# A nanobody against a DUF982 domain: recognizing a greasy, acidic surface

A surface that mixes hydrocarbon with negative charge makes two demands on a binder: cover the nonpolar groups closely, and leave the carboxylates with water or a polar partner. The helical site on this DUF982 domain-containing protein from unclassified Chelativorans poses that problem, with leucine, isoleucine, alanine and phenylalanine lying among acidic residues.

Target sequence: MYNPSAKTVLHSVFTGMQIGAWSEPVLIRIGGPGGATDNVDSALEAIQVLVHQWPVHGGALHAEALAICFDVVDGNPDIEAARAAFIAAAEEADILA

Starting nanobody: QVQLVESGGGLVQAGGSLRLSCAASGSIFDVENKGWYRQAPGKERELVAAIFKKGVEVYADSVKGRFTISRDNAKNTVYLQMNSLKPEDTAVYYCNFVLRNRVGGPLVFDNYWGKGTPVTVSS

In silico complex, binder last:
């Protein structure tokens, strides 16, 4: 029996950035003041930033943001809570633009 | 109240291997993810690896291909197998559990950290 929902979620994690798209972009500056800004438009994009581009800071809010963003990617509908958690982590890391 | 205890750290030569363990005790409710962070002298704490409830694993770029995270959910334990160790891996390694603690209403997470286990990789 084919289950396209599970396969779609896996493929979207590797190929698409629309999973968990939230209402307004979050603007971050990875290099801090003076660096280039990036838009983060979804929980999936936030996971990429939290894992691969996070500058120095893996505090409590980083771990929480990862947790809720993955929960959203797994189907939790509370997308705006993930956005809020990502903002809080970016503030903790001093990269919120 | 949850307590996390890391073990398996120590001194190892470059190229060697270590296996870290982290066991949780106390009231474990609904674990969303488990992971490892590390803090090298003079640096901030950084993600090493995490494993999520449905088994998805993530790794920092610097350790991918050398480190493997795993878990035993029955024992509330997370492991980090560290192979091909480099002096740059020298740090205190902290385990982290994030528990989903929601009883209706908004999402609430409880975030627990171990005391750390030092790892020193000599050249």

All structures and binding effects here come from computation, with no experiment behind them. Residues are numbered sequentially along each chain, without an antibody numbering scheme. Each round mutates the binder's template, the best design so far.

## Round 1: R102L

R102, in the binder's CDR3 loop, has no persistent target contact. With R102L, predicted association is on par with the template, which is kept. The leucine finds no partner either, which probably explains the indifference.

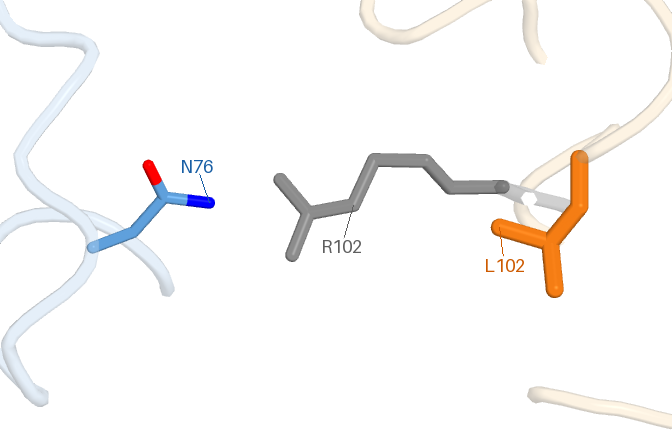
R102L near target N76, with the old side chain gray, the new one orange and target residues blue. Here and below, any dashes link polar atoms that lie close in one sampled model; only those that persist from model to model count as bonds in the text.

## Round 2: N96A and N111L

In CDR3, N96 grazes target A63, while N111 rests against target A60 and hydrogen-bonds to its backbone. Carrying N96A and N111L, the binder is predicted to attach far less firmly, and both are dropped. The model cannot place this variant reliably. Lost polar interactions could be responsible, but neither mutation can be blamed alone.

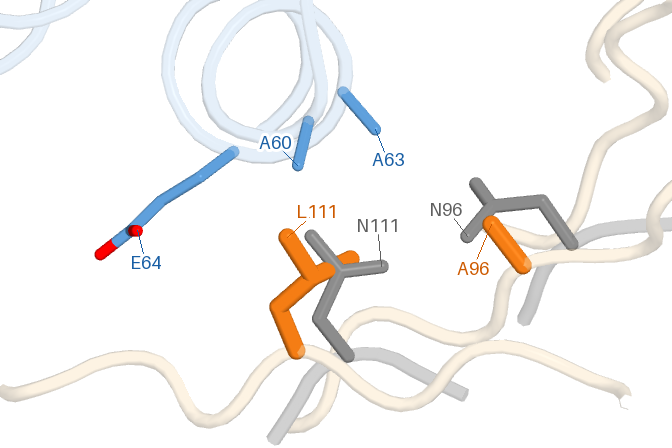
N96A and N111L with target A60, A63 and E64.

## Round 3: F52V and N96I

F52 in CDR2 lies against target L66 and F70, and N96 brushes target A63. Together, F52V and N96I are predicted to weaken binding greatly, so the template stands. The binding geometry is again uncertain. Both heavy losses so far replace N96, which casts suspicion on that change without isolating it.

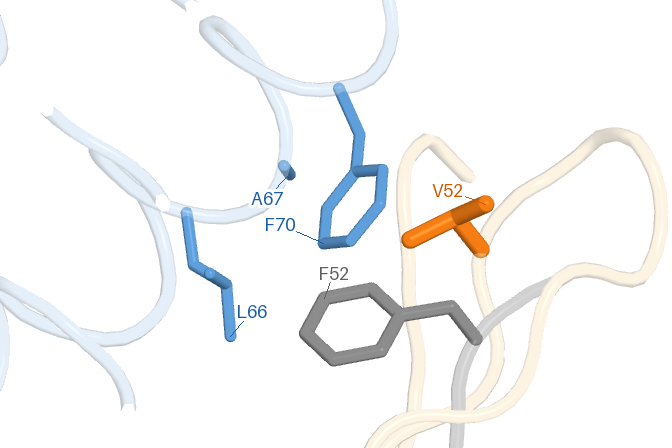
F52V with target L66, A67 and F70.

## Round 4: R102I

Here isoleucine replaces the unengaged R102. Modelled association is about as favorable as the template's, and the arginine stays. I102 makes no lasting contact, though binder W113 now meets target A60. A nonpolar group seems to earn nothing at this position.

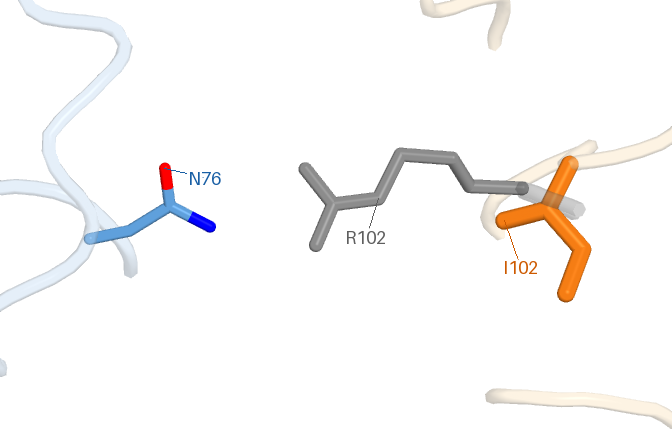
R102I near target N76.

## Round 5: V56R

V56 in CDR2 touches the ring of target F70. Carrying V56R, the binder is expected to attach less firmly, and the mutation is discarded. No dependable placement emerges, so any explanation is tentative: a long, charged side chain may not fit where the compact valine sits.

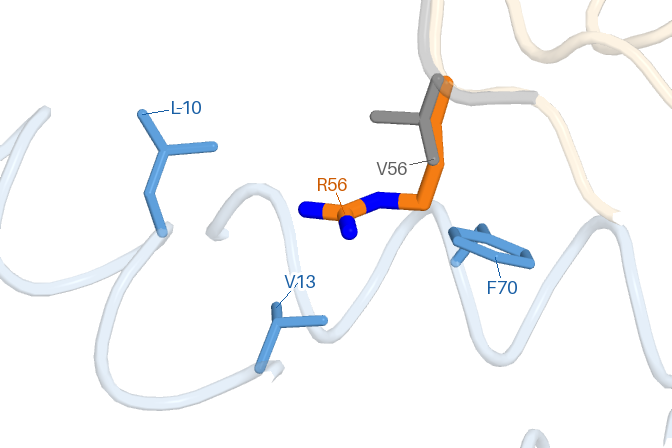
V56R laid onto the earlier design's pose, with target L10, V13 and F70.

## Round 6: V58F

Binder V58 contacts both V51 and F70 of the target. The CDR2 mutation V58F is predicted to weaken binding sharply and is not retained. The complex is too uncertain to read contacts from. Phenylalanine preserves the nonpolar character, so its bulk is the likelier difficulty.

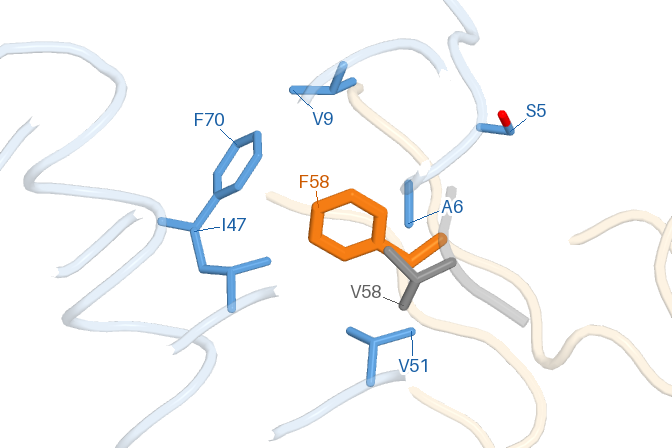
V58F with target I47, V51 and F70, and the nearby S5, A6 and V9.

## Round 7: L107K

L107 in CDR3 leans on target I68. With L107K, computed association is disfavored, and the template is unchanged. The lysine has no stable partner, and binder L47 loses target V51, although binder N111 and W113 reach target E64 and A60. A nonpolar contact has apparently been given up with no salt bridge in return.

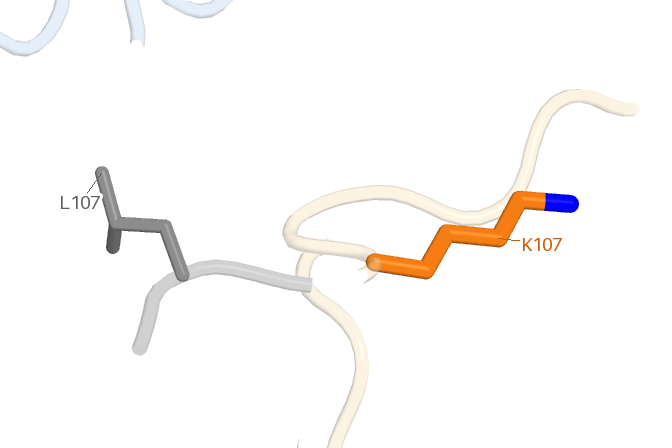
L107K, with the old binder laid onto the new pose and no target residue close enough to draw.

## Round 8: V98A and N111I

In CDR3, V98 contacts target A63 and A67, and N111 holds its hydrogen bond to the backbone of target A60. Carrying V98A and N111I, the binder is predicted to attach more firmly, and this variant becomes the template.

A98 only skims target A67, while I111 lies against target A63 and E64. Binder F109 gains target D71, and binder E32 comes near the like charge of target D74. Shrinking one side chain while making another nonpolar may seat the loop better on the helix, though their contributions cannot be separated. The hydrogen bond to A60 is evidently dispensable in this setting.

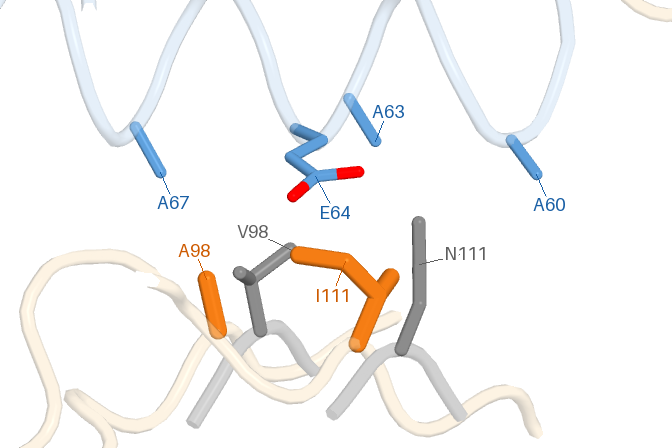
V98A and N111I with target A60, A63, E64 and A67.

## Round 9: N96S and F109L

Binder N96 lightly touches target A63, and F109 spans target A67, I68 and D71. The CDR3 pair N96S and F109L is predicted to weaken binding severely and is set aside.

S96 has no lasting contact, and L109 keeps A67 and I68 but not D71. Binder L47 loses target L66, while binder N33 gains target A67. The smaller leucine may cover the helix less well. Alternatively, N96 may support the loop's shape, since every variant replacing it fares badly, though always alongside another mutation.

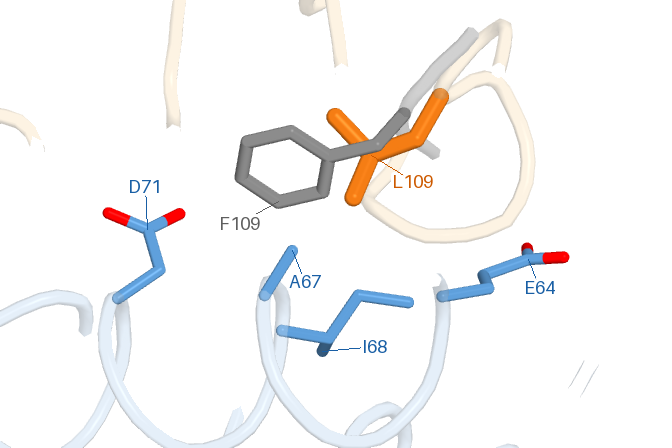
F109L with target E64, A67, I68 and D71.

## Round 10: F52S

The ring of binder F52 contacts target L66 and F70. With F52S, predicted association is favored over the template, and the serine is carried forward.

S52 keeps F70 and gives up L66, while N33 in CDR1 now reaches target A67 and F70. Removing the ring plausibly lets the neighboring loop approach the helix. The ring is therefore dispensable here, which adds to the suspicion of N96I in round 3, although valine and serine need not behave alike.

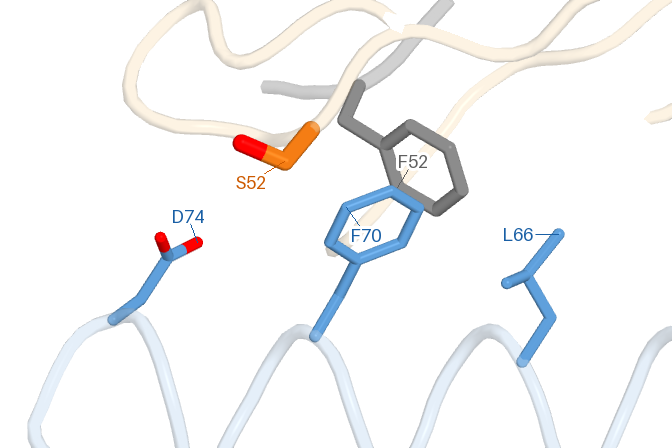
F52S with target L66, F70 and D74.

## Round 11: R100S

R100 in CDR3 forms a salt bridge with target D71. Carrying R100S, the binder is expected to attach less firmly, so the arginine stays. The short, neutral serine makes no sustained contact, and the lost charge pair is the probable cost.

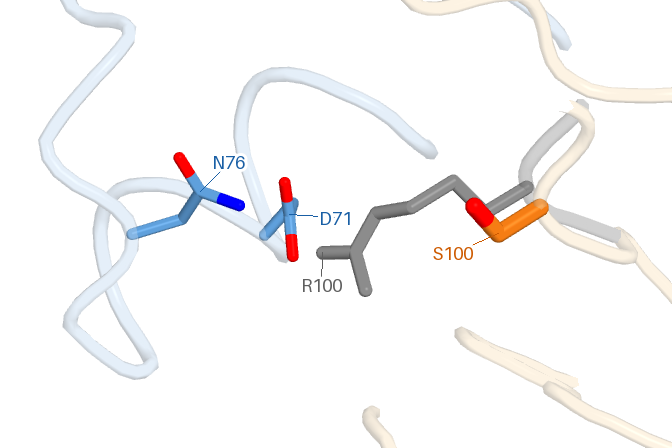
R100S with target D71 and N76.

## Round 12: N33A and D110L

Binder N33 sits against target A67 and F70, whereas D110 in CDR3 has no regular partner. Together, N33A and D110L are predicted to strengthen binding, and both enter the template.

A33 keeps the same two contacts, and L110 stays clear of the target. Binder E32 and R100 add close contacts with target D74 and D71, respectively. A methyl group may suit the nonpolar patch better than an amide, and removing an aspartate may ease repulsion from the acidic target. Either or both could account for the gain.

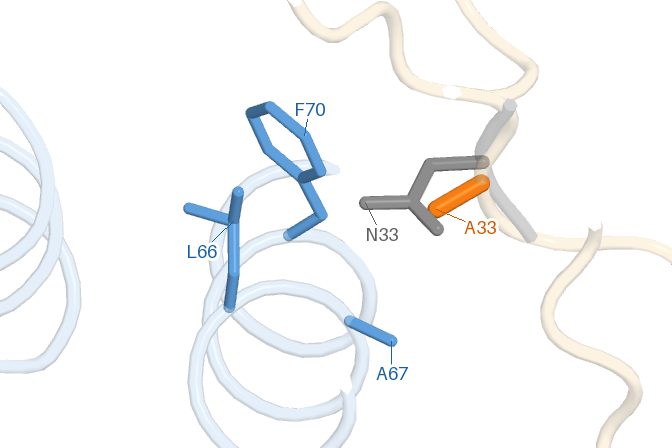
N33A with target L66, A67 and F70.

## Round 13: V56N and P106R

Binder V56 touches target F70, and P106 in CDR3 is unengaged. With V56N and P106R, modelled association is on par with the template, and neither is adopted.

N56 stays against F70 and hydrogen-bonds to target D74, while R106 finds no partner. Binder L107 gains contact with target I68, but binder A33 loses F70. These exchanges may roughly cancel.

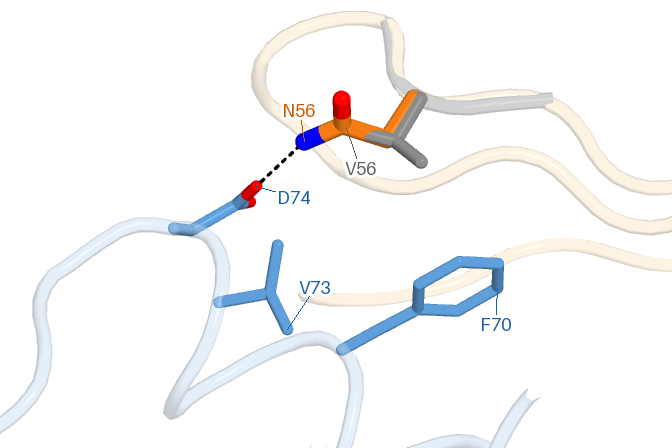
V56N with target F70, V73 and D74.

## Round 14: K53Y

K53 in CDR2 hydrogen-bonds through its backbone to target D74. Carrying K53Y, the binder is predicted to attach about as firmly, and the template is retained. Y53 makes the same bond, presumably because a main-chain interaction depends little on the side chain.

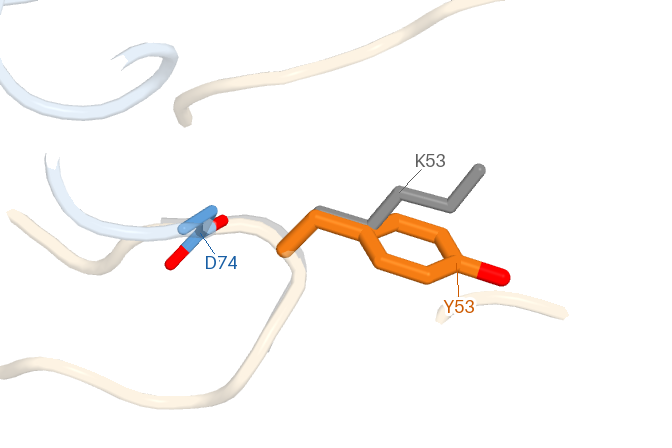
K53Y with target D74.

## Round 15: K53Y and G105Y

Binder K53 offers its backbone to target D74, and G105 in CDR3 has no persistent contact. K53Y with G105Y is predicted to leave binding essentially as is, so neither is kept. The backbone bond survives, and Y105 does not engage the target, so the added ring appears to cover nothing useful.

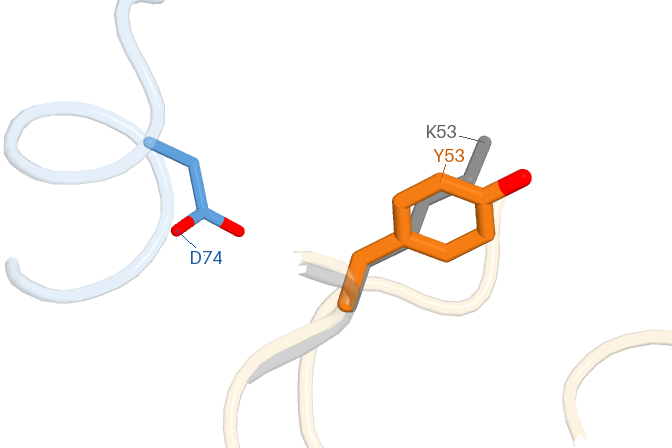
K53Y with target D74.

## Round 16: K53Y and V56N

In the template, the K53 backbone bonds to target D74 and V56 meets target F70. With K53Y and V56N, computed association is about level with the template, which remains in place.

Both new residues hydrogen-bond to D74, and binder L107 gains target I68, but binder positions 33 and 56 lose F70. The extra polar bond seems to be offset by poorer coverage of the ring.

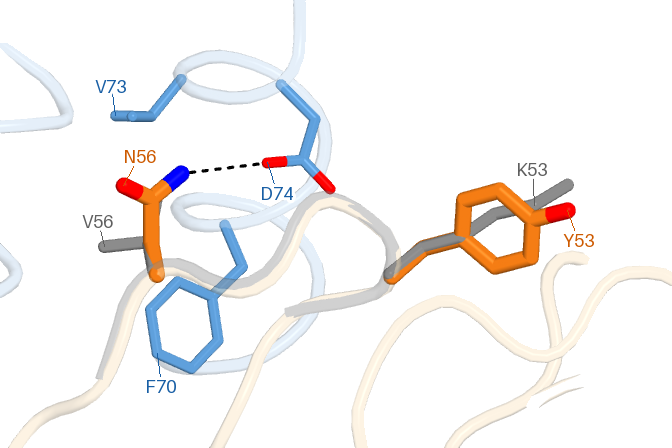
K53Y and V56N with target F70, V73 and D74.

## The resulting design

The best design overall is the round 12 template, carrying N33A, F52S, V98A, D110L and N111I. It is predicted to bind far better than the starting nanobody, and its interface is modelled with confidence.

Final sequence: QVQLVESGGGLVQAGGSLRLSCAASGSIFDVEAKGWYRQAPGKERELVAAISKKGVEVYADSVKGRFTISRDNAKNTVYLQMNSLKPEDTAVYYCNFALRNRVGGPLVFLIYWGKGTPVTVSS

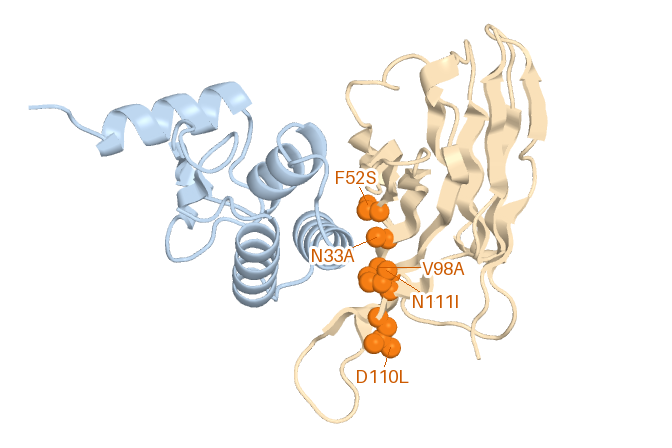
The whole final complex, with the target pale blue, the binder pale orange and side chains that differ from the start as orange spheres.

## What this target wants

The predictions favor compact side chains around target F70: alanine at binder positions 33 and 50, serine at 52, and valine at 56 and 58. Asparagine is tolerated at 56. Along the same helix, they favor nonpolar cover, with binder F109 over target A67 and I68, and I111, introduced with A98, over target A63 and E64. In the binder's framework, L47 meets target V51, H62 and L66, and Y37 hydrogen-bonds to target H62.

The acidic residues call for well-placed polar partners. Binder R100 pairs with target D71 and D78, and R102 also reaches D78 in the final model, although it was replaceable earlier. Target D74 takes hydrogen bonds from binder S52 and the backbone of K53 and K54.

The predictions argue against arginine at binder position 56, phenylalanine at 58, lysine at 107 and loss of the R100 salt bridge. N96 and F109 are best preserved, though the evidence comes only from paired mutations. Added charge or bulk that meets no partner brings no predicted benefit.